# Designing a minibinder for an Evtepia flavodoxin domain

The target is a flavodoxin domain-containing protein from Evtepia sp.

Target sequence: MKQPILVTYRSVTGFTQQYAQWIAEALGGACRPLADLSKDDMAAYGTVIFGGRFHAGSVDGLKQAKALAAACQVPRFLVFATGATPAAAQDQIAAAWAANLTPEEAARIPHFYFPGGLRYEAMPLGDKLMMKAFSAMLRRKKNKTPDEQAMAEAITASYDLSAREHIAPLVDCVTGME

Starting binder: QPLTPEEKRAIEKAFVDYMAGPGSRRLYRRLQKVLAKFKNPEGIIEVLTRAAEANPDHAIRALRKVPGV

Here is the predicted structure of the unmutated complex.
Amino acid sequence: MKQPILVTYRSVTGFTQQYAQWIAEALGGACRPLADLSKDDMAAYGTVIFGGRFHAGSVDGLKQAKALAAACQVPRFLVFATGATPAAAQDQIAAAWAANLTPEEAARIPHFYFPGGLRYEAMPLGDKLMMKAFSAMLRRKKNKTPDEQAMAEAITASYDLSAREHIAPLVDCVTGME
Amino acid sequence: QPLTPEEKRAIEKAFVDYMAGPGSRRLYRRLQKVLAKFKNPEGIIEVLTRAAEANPDHAIRALRKVPGV
Repeated sequence: MKQPILVTYRSVTGFTQQYAQWIAEALGGACRPLADLSKDDMAAYGTVIFGGRFHAGSVDGLKQAKALAAACQVPRFLVFATGATPAAAQDQIAAAWAANLTPEEAARIPHFYFPGGLRYEAMPLGDKLMMKAFSAMLRRKKNKTPDEQAMAEAITASYDLSAREHIAPLVDCVTGME
Repeated sequence: QPLTPEEKRAIEKAFVDYMAGPGSRRLYRRLQKVLAKFKNPEGIIEVLTRAAEANPDHAIRALRKVPGV
């Protein structure tokens, strides 16, 4: 008997949605926005995978996804996050997860990070204004550290670091290959 | 339309509170509501830039929380 899989997501600039689609394709699962789910929809699935972006200290939609999965008693619940943080910045990614999952949740819920990027053309206006201010401040800052110089250069334009192969650890976790 | 001194202070306070805080969604939303009141993006950017320059460690920490992804 095939165990049905749902991949659900909250996406603003499209990176999370793209990863959700790649994961659903790889696993043969359904792919639906979190906003489209009713309170009982997760009950039809043996595995639910939720994706959201790291934004302003939170994973968008994670609280709602956890509540729905608990209410539907989903047997396997996994999460992923996307963001502009480079994959190599492991301490920043770990700190972001620690701000979003309790120690008990982090031990119980498999969680993964996939780099996305910056898509200025899709940002809300307030975010664009803030990013322009940060960019101007960094450009004018004297005696930048190497990390600050790299940040100053990275935030000047839109970029996309997403790639299908990044999903492999999550797919392996679901299929038991890891 | 130039921003009044009172409007500049309101923008500055909302942004400084956001940068100094724990990156809460509440402070982010308050900042977004304040920014949406005004139709002077260049003036807003100037106020935000000066506030970031006056608080560089807070600004860099806020930027690292990836506010635009």

All structures and binding effects here are model predictions, and experiments might show something different.

## Side chains on helices 2, 3 and 4

Q: Consider Ile45Val in the binder's helix 3, where isoleucine touches the target's Leu129 and Lys132. Is it predicted to raise, lower or preserve binding?

A: Preserve it. Valine reaches the same residues, so the extra carbon seems dispensable. The starting design remains the running best.

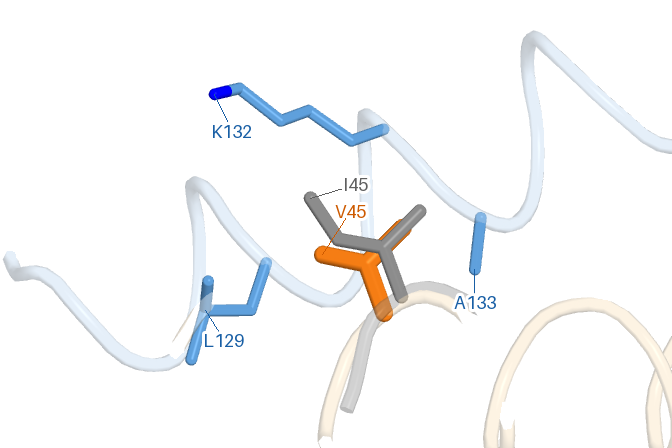
Ile45Val near the target's Leu129 and Lys132, with the old side chain gray, the new one orange and target residues blue. Dashes in these pictures mark polar contacts in a single prediction; a bond that most other predictions lack is treated as absent in the text.

Q: I need a binder at least as good as the running best. Does Gln32Asp, replacing a helix 2 residue that rests on the target's Gly126, clear that bar?

A: Yes, it is predicted to match it, though it is not kept. Aspartate only grazes Gly126, and the binder's Tyr28 loses its packing against Asp127, apparently at little cost.

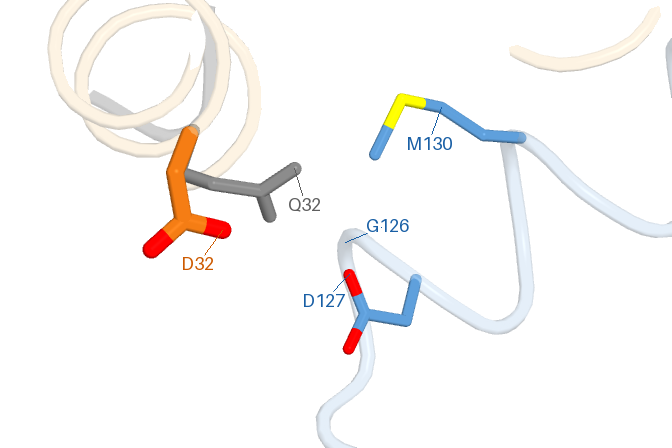
Gln32Asp near the target's Gly126, Asp127 and Met130.

Q: Ile60, in binder helix 4, touches the target's Leu138, Lys141 and Glu148. Would Ile60Leu be expected to bind weaker than the running best, or stronger?

A: Probably neither, so isoleucine stays. Leucine trades Lys141 for Met137, suggesting that either greasy shape suits this spot.

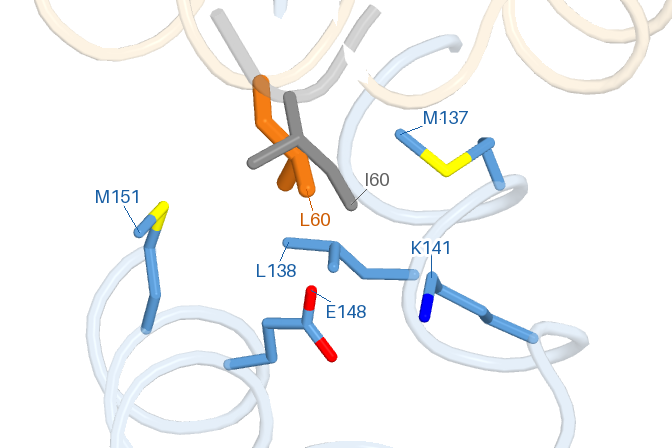
Ile60Leu near the target's Met137, Leu138, Lys141 and Glu148.

Q: Consider Gln32Asn, again at the binder's contact with target Gly126. Does predicted binding rise, fall or hold?

A: It holds, and glutamine stays. Asparagine only brushes Gly126, Asp127 and Met130. With both shorter side chains tolerated, this contact probably contributes little.

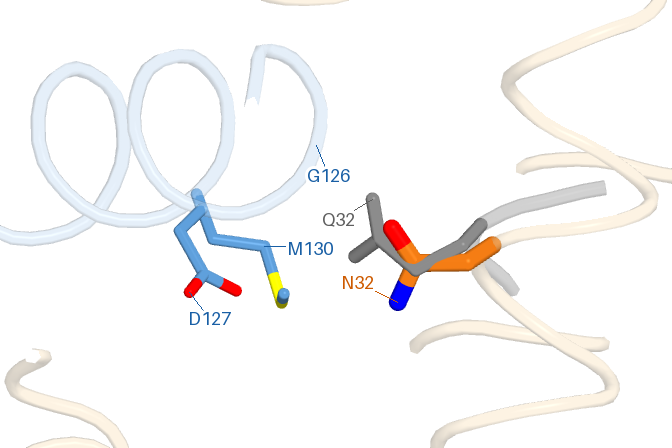
Gln32Asn near the target's Gly126, Asp127 and Met130.

## Around the target's Met130 and Phe134

Q: This trial combines Phe15Leu, Leu31Gln, Ala59Asn and Arg64Gln. The binder's Phe15 (helix 1) touches target Met130 and Phe134, Leu31 (helix 2) touches Met130, and Ala59 and Arg64 (helix 4) touch Phe134 and Met151 respectively. Does the variant at least match the running best?

A: No, its predicted binding falls far short. Positions 15 and 59 lose Phe134, position 64 leaves Met151, and a polar glutamine now meets Met130. Poorer cover of this hydrophobic surface is a likely cause, though no single replacement can be blamed.

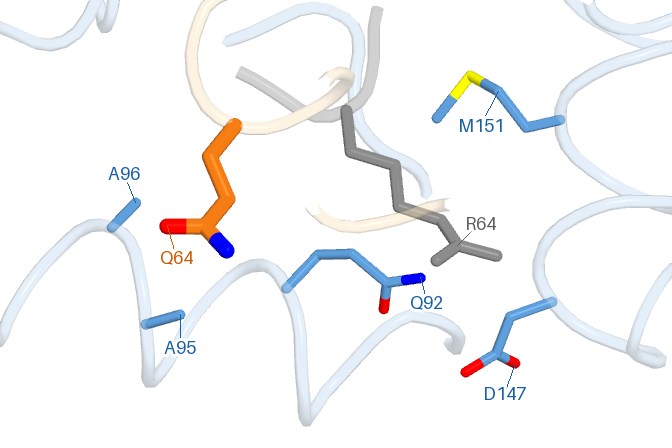
Arg64Gln near the target's Gln92, Ala96 and Met151.

Q: Thr49, in binder helix 3, lies against the target's Ala133. Would Thr49Val be expected to bind weaker or stronger?

A: Roughly the same, so it is not adopted. Valine keeps Ala133 and adds Ala136. The two side chains are similar in shape, and the hydroxyl appears unnecessary.

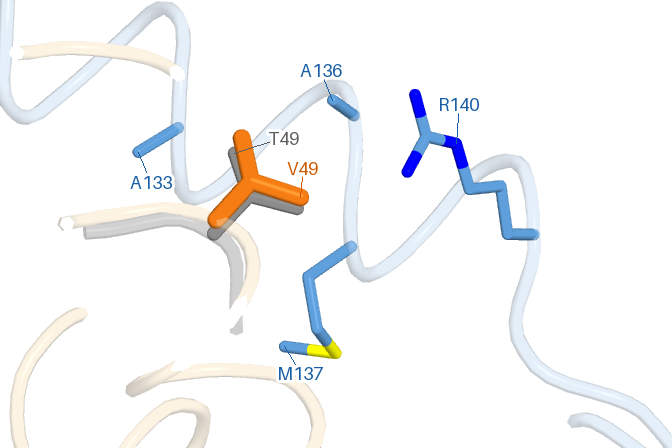
Thr49Val near the target's Ala133 and Ala136.

Q: Consider Val66Ile in binder helix 4, where valine only skims the target's His55 and Ala56. Is it predicted to raise, lower or preserve binding?

A: Preserve it, and valine stays. Isoleucine reaches Phe134, but this new hydrophobic contact brings no clear gain.

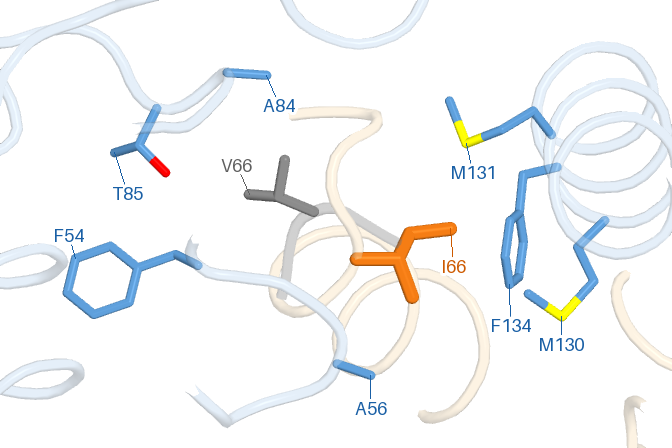
Val66Ile near the target's Ala56, Met130 and Phe134.

## Helix 4 and its neighbours

Q: Pro67, at the end of binder helix 4, sits against the target's Met131. Does Pro67Ala clear the bar set by the running best?

A: Yes, it is predicted to surpass it, and it becomes the running best. Ala67 forms a backbone-to-backbone hydrogen bond with the target's Ala84. The binder's Ile60 gains Met151 and Val66 gains Asp127, although binder Asp57 comes close to the like-charged Glu148. Proline has a rigid ring and no backbone NH, so replacing it probably frees this segment to pair with the target's loop.

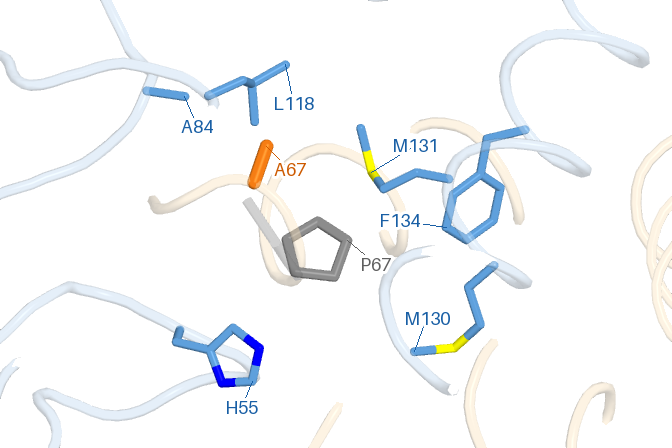
Pro67Ala near the target's Ala84 and Met131.

Q: Take Ile44Phe, Glu53Tyr, Leu63Ile and Lys65Val together. In binder helix 3, Ile44 touches target Leu129, and Glu53 touches Met137 and forms a salt bridge with Arg140. In helix 4, Leu63 nestles among Met131, Phe134, Met151 and Ile155, while Lys65 hydrogen-bonds to Ala56, backbone to backbone. Is predicted binding weaker or stronger?

A: Much weaker, most likely. Most contacts survive, but the salt bridge becomes a hydrogen bond and the binder's Leu48 loses Ala133. Isoleucine and valine, which branch close to the backbone, may also suit helix 4 poorly. This trial cannot separate those effects.

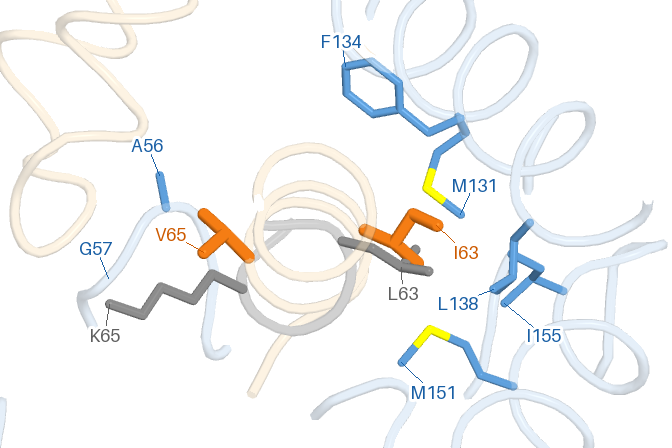
Leu63Ile and Lys65Val near the target's Ala56, Met131, Phe134 and Met151.

Q: Consider Ile45Val again, now alongside Ala67, with Ile45 still touching the target's Leu129 and Lys132. Does predicted binding rise, fall or hold?

A: It holds. Valine again keeps both partners, supporting the idea that either side chain is enough. Isoleucine stays.

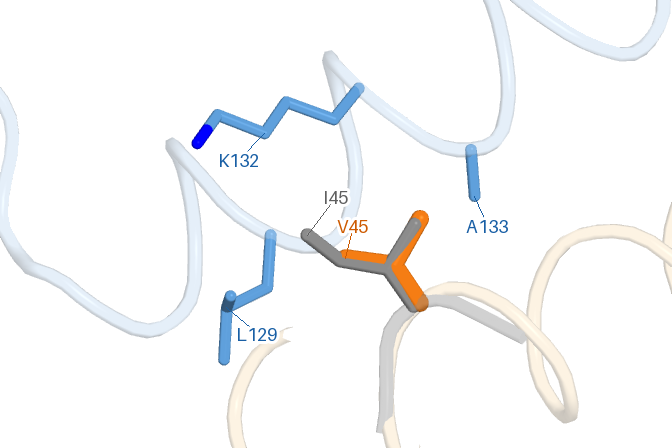
Ile45Val near the target's Leu129, Lys132 and Ala133.

Q: This trial makes Tyr28Arg, Ile44Val, Lys65Ile and Val66Gln. The binder's Tyr28 (helix 2) lies across target His55, Ala56, Asp127 and Met130, hydrogen-bonding to Asp127. Ile44 touches Leu129, Lys65 bonds to Ala56's backbone, and Val66 now touches Asp127, Met130 and Met131. Is the variant at least as good as the running best?

A: No, it is predicted to be far worse. Arg28 forms a salt bridge with Asp127 but gives up the ring's packing. Val44 and Gln66 make only faint contact, and Ile65 touches His55 and Ala56 without the backbone bond. The new charge pair seems unable to offset the combined losses.

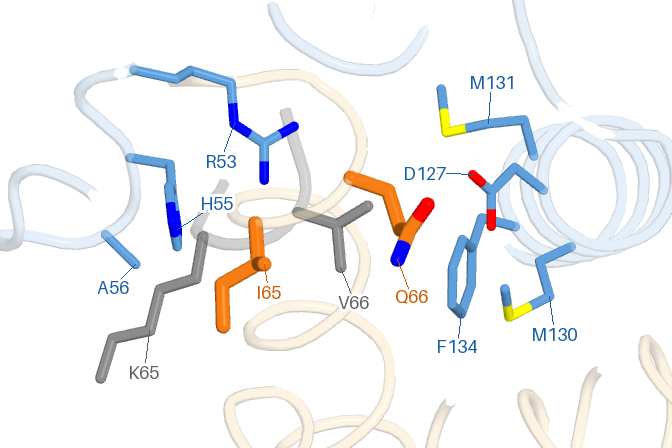
Val66Gln and Lys65Ile near the target's His55, Ala56, Met130 and Met131.

Q: Take Arg9Ala, Gly21Ala, Leu63Met and Lys65Ala. The binder's Arg9 (helix 1) and Gly21 (a loop) have no lasting target contact. Leu63 touches target Met131, Phe134, Met151 and Ile155, and Lys65 bonds to Ala56's backbone. Would this variant be expected to bind weaker or stronger?

A: Stronger, most likely, and all four replacements enter the running best. Met63 keeps leucine's partners and adds Leu138, while Ala65 retains the backbone bond. Positions 9 and 21 stay off the target. The binder's Arg25 trades polar links to Ser58 and Asp60 for packing against Ala56 and Ser58. Flexible methionine may fill the pocket better, and the alanines may steady the fold, but the credit belongs to the group.

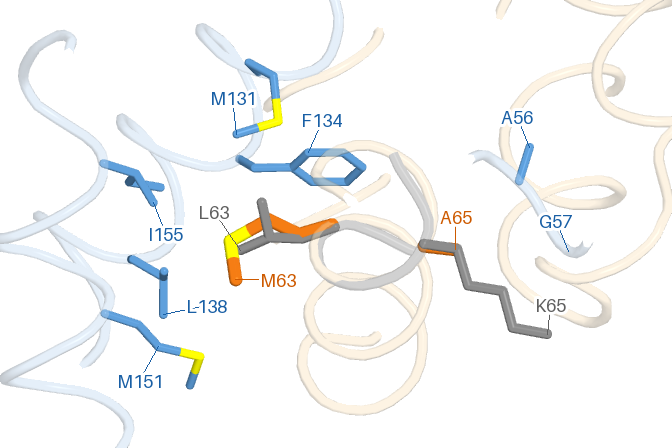
Leu63Met and Lys65Ala near the target's Ala56, Phe134, Leu138 and Met151.

Q: Consider Phe15Tyr, Tyr28Phe, Met63His and Val66Leu. The binder's Phe15 touches target Met130 and Phe134, Tyr28 spans His55, Ala56, Asp127 and Met130, Met63 fills the pocket between Phe134 and Met151, and Val66 meets Asp127, Met130 and Met131. Are they predicted to raise, lower or preserve binding?

A: Lower it sharply. Tyr15 loses Phe134, and Phe28 loses Met130 and Asp127, including the hydrogen bond. His63 bonds to Met130's backbone but leaves Met131, Leu138, Met151 and Ile155, while Leu66 swaps Asp127 for His55. The vacated hydrophobic pocket is one plausible cause among several.

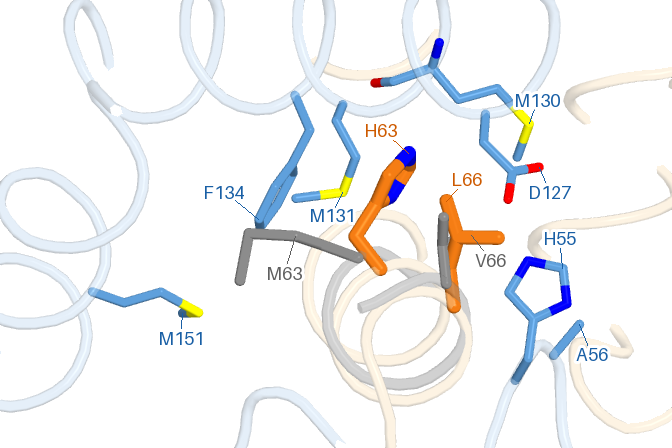
Val66Leu and Met63His near the target's His55, Met130, Met131 and Phe134.

## The tail and the interface rim

Q: This trial combines Leu31Tyr, Thr49Trp, Pro56Met and Val69His. The binder's Leu31 touches target Met130, Thr49 now only grazes the surface from Ala133 to Arg140, Pro56 (helix 4) meets Lys141, and Val69 in the tail touches Thr85 and Gln92. Does the variant clear the running best's bar?

A: No, the prediction falls far below it. Yet Tyr31 hydrogen-bonds to Gly126, Trp49 lies against Ala133, Ala136 and Arg140, Met56 adds Met137, and His69 bonds to Ala84 and Thr85. These gains do not explain the result. The binder's Tyr28 loses Met130 and Leu35 loses Gly126, so the added bulk may displace helix 2.

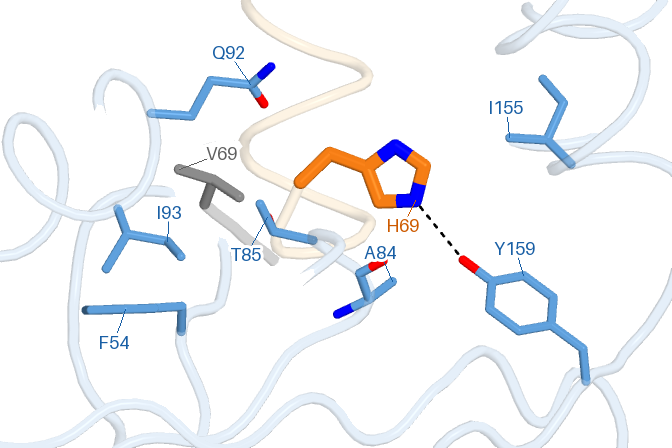
Val69His near the target's Ala84, Thr85 and Gln92.

Q: Take Gln32Met, Glu53Gly, Ile60Val and Gly68Leu. The binder's Gln32 touches target Gly126, Glu53 meets Met137 and Arg140, Ile60 touches Leu138, Glu148 and Met151, and the tail's Gly68 hydrogen-bonds to Thr85. Is predicted binding weaker or stronger?

A: Weaker, most likely. Met32 adds Met130, and Leu68 gains Met151 and a backbone bond to Ala84, but Ala67 loses its own bond there. The Arg140 salt bridge disappears and Val60 makes only light contact. Together, the losses probably outweigh the gains.

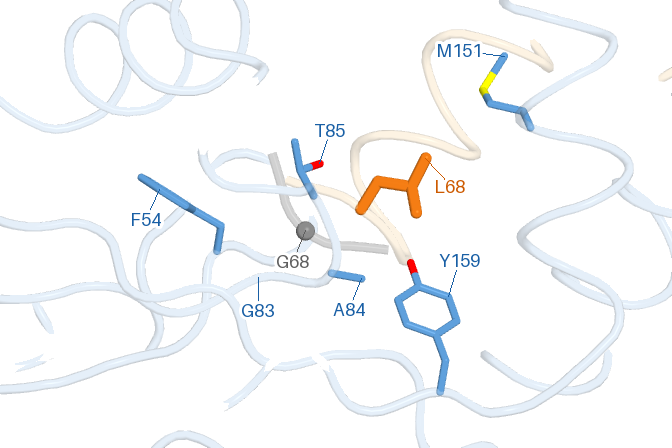
Gly68Leu near the target's Ala84, Thr85 and Met151.

Q: Consider Arg64Lys in binder helix 4, where arginine lies against the target's Met151. Is it predicted to raise, lower or preserve binding?

A: Preserve it, and arginine stays. Lysine keeps the Met151 contact, probably because it offers a similarly long carbon chain.

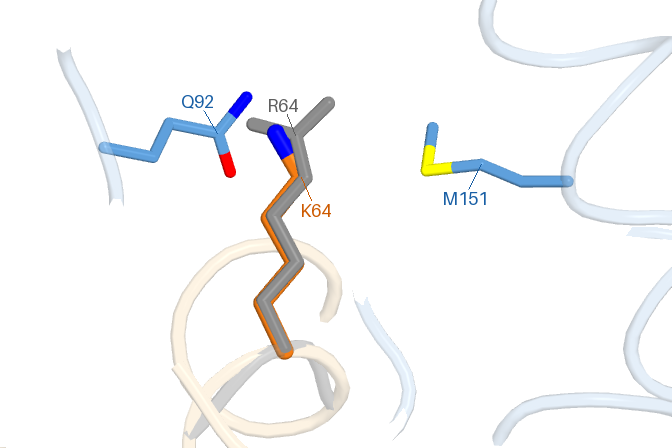
Arg64Lys near the target's Gln92 and Met151.

## What this target wants from a binder

The best design carries Arg9Ala, Gly21Ala, Leu63Met, Lys65Ala and Pro67Ala, and is predicted to bind far better than the start.

Final binder: QPLTPEEKAAIEKAFVDYMAAPGSRRLYRRLQKVLAKFKNPEGIIEVLTRAAEANPDHAIRAMRAVAGV

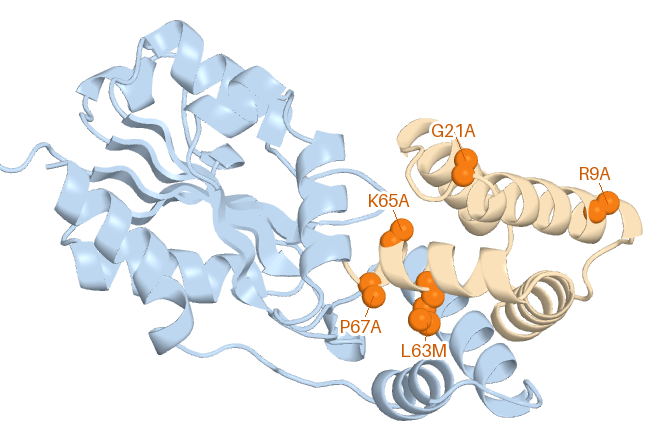
The whole final complex, with the target pale blue, the binder pale orange and side chains that differ from the start as orange spheres.

The predictions favor hydrophobic cover over the target's Met130, Met131 and Phe134, supplied by the binder's Phe15, Leu31, Leu48, Val66 and the small Ala59 and Ala62. Position 63 suits a flexible nonpolar side chain such as methionine, reaching Leu138, Met151 and Ile155. Around this core, they favor Tyr28 for packing and hydrogen bonding to Asp127, Glu53 opposite Arg140, and alanines at 65 and 67 with backbones bonded to the target's Ala56 and Ala84. Of these preferences, only alanine over proline at 67 rests on a lone replacement.

The predictions tolerate conservative changes at binder positions 32, 45, 49, 60, 64 and 66. They disfavor combinations that put polar groups on the hydrophobic core, break the Arg140 salt bridge or crowd the rim with bulky rings, even when new hydrogen bonds appear.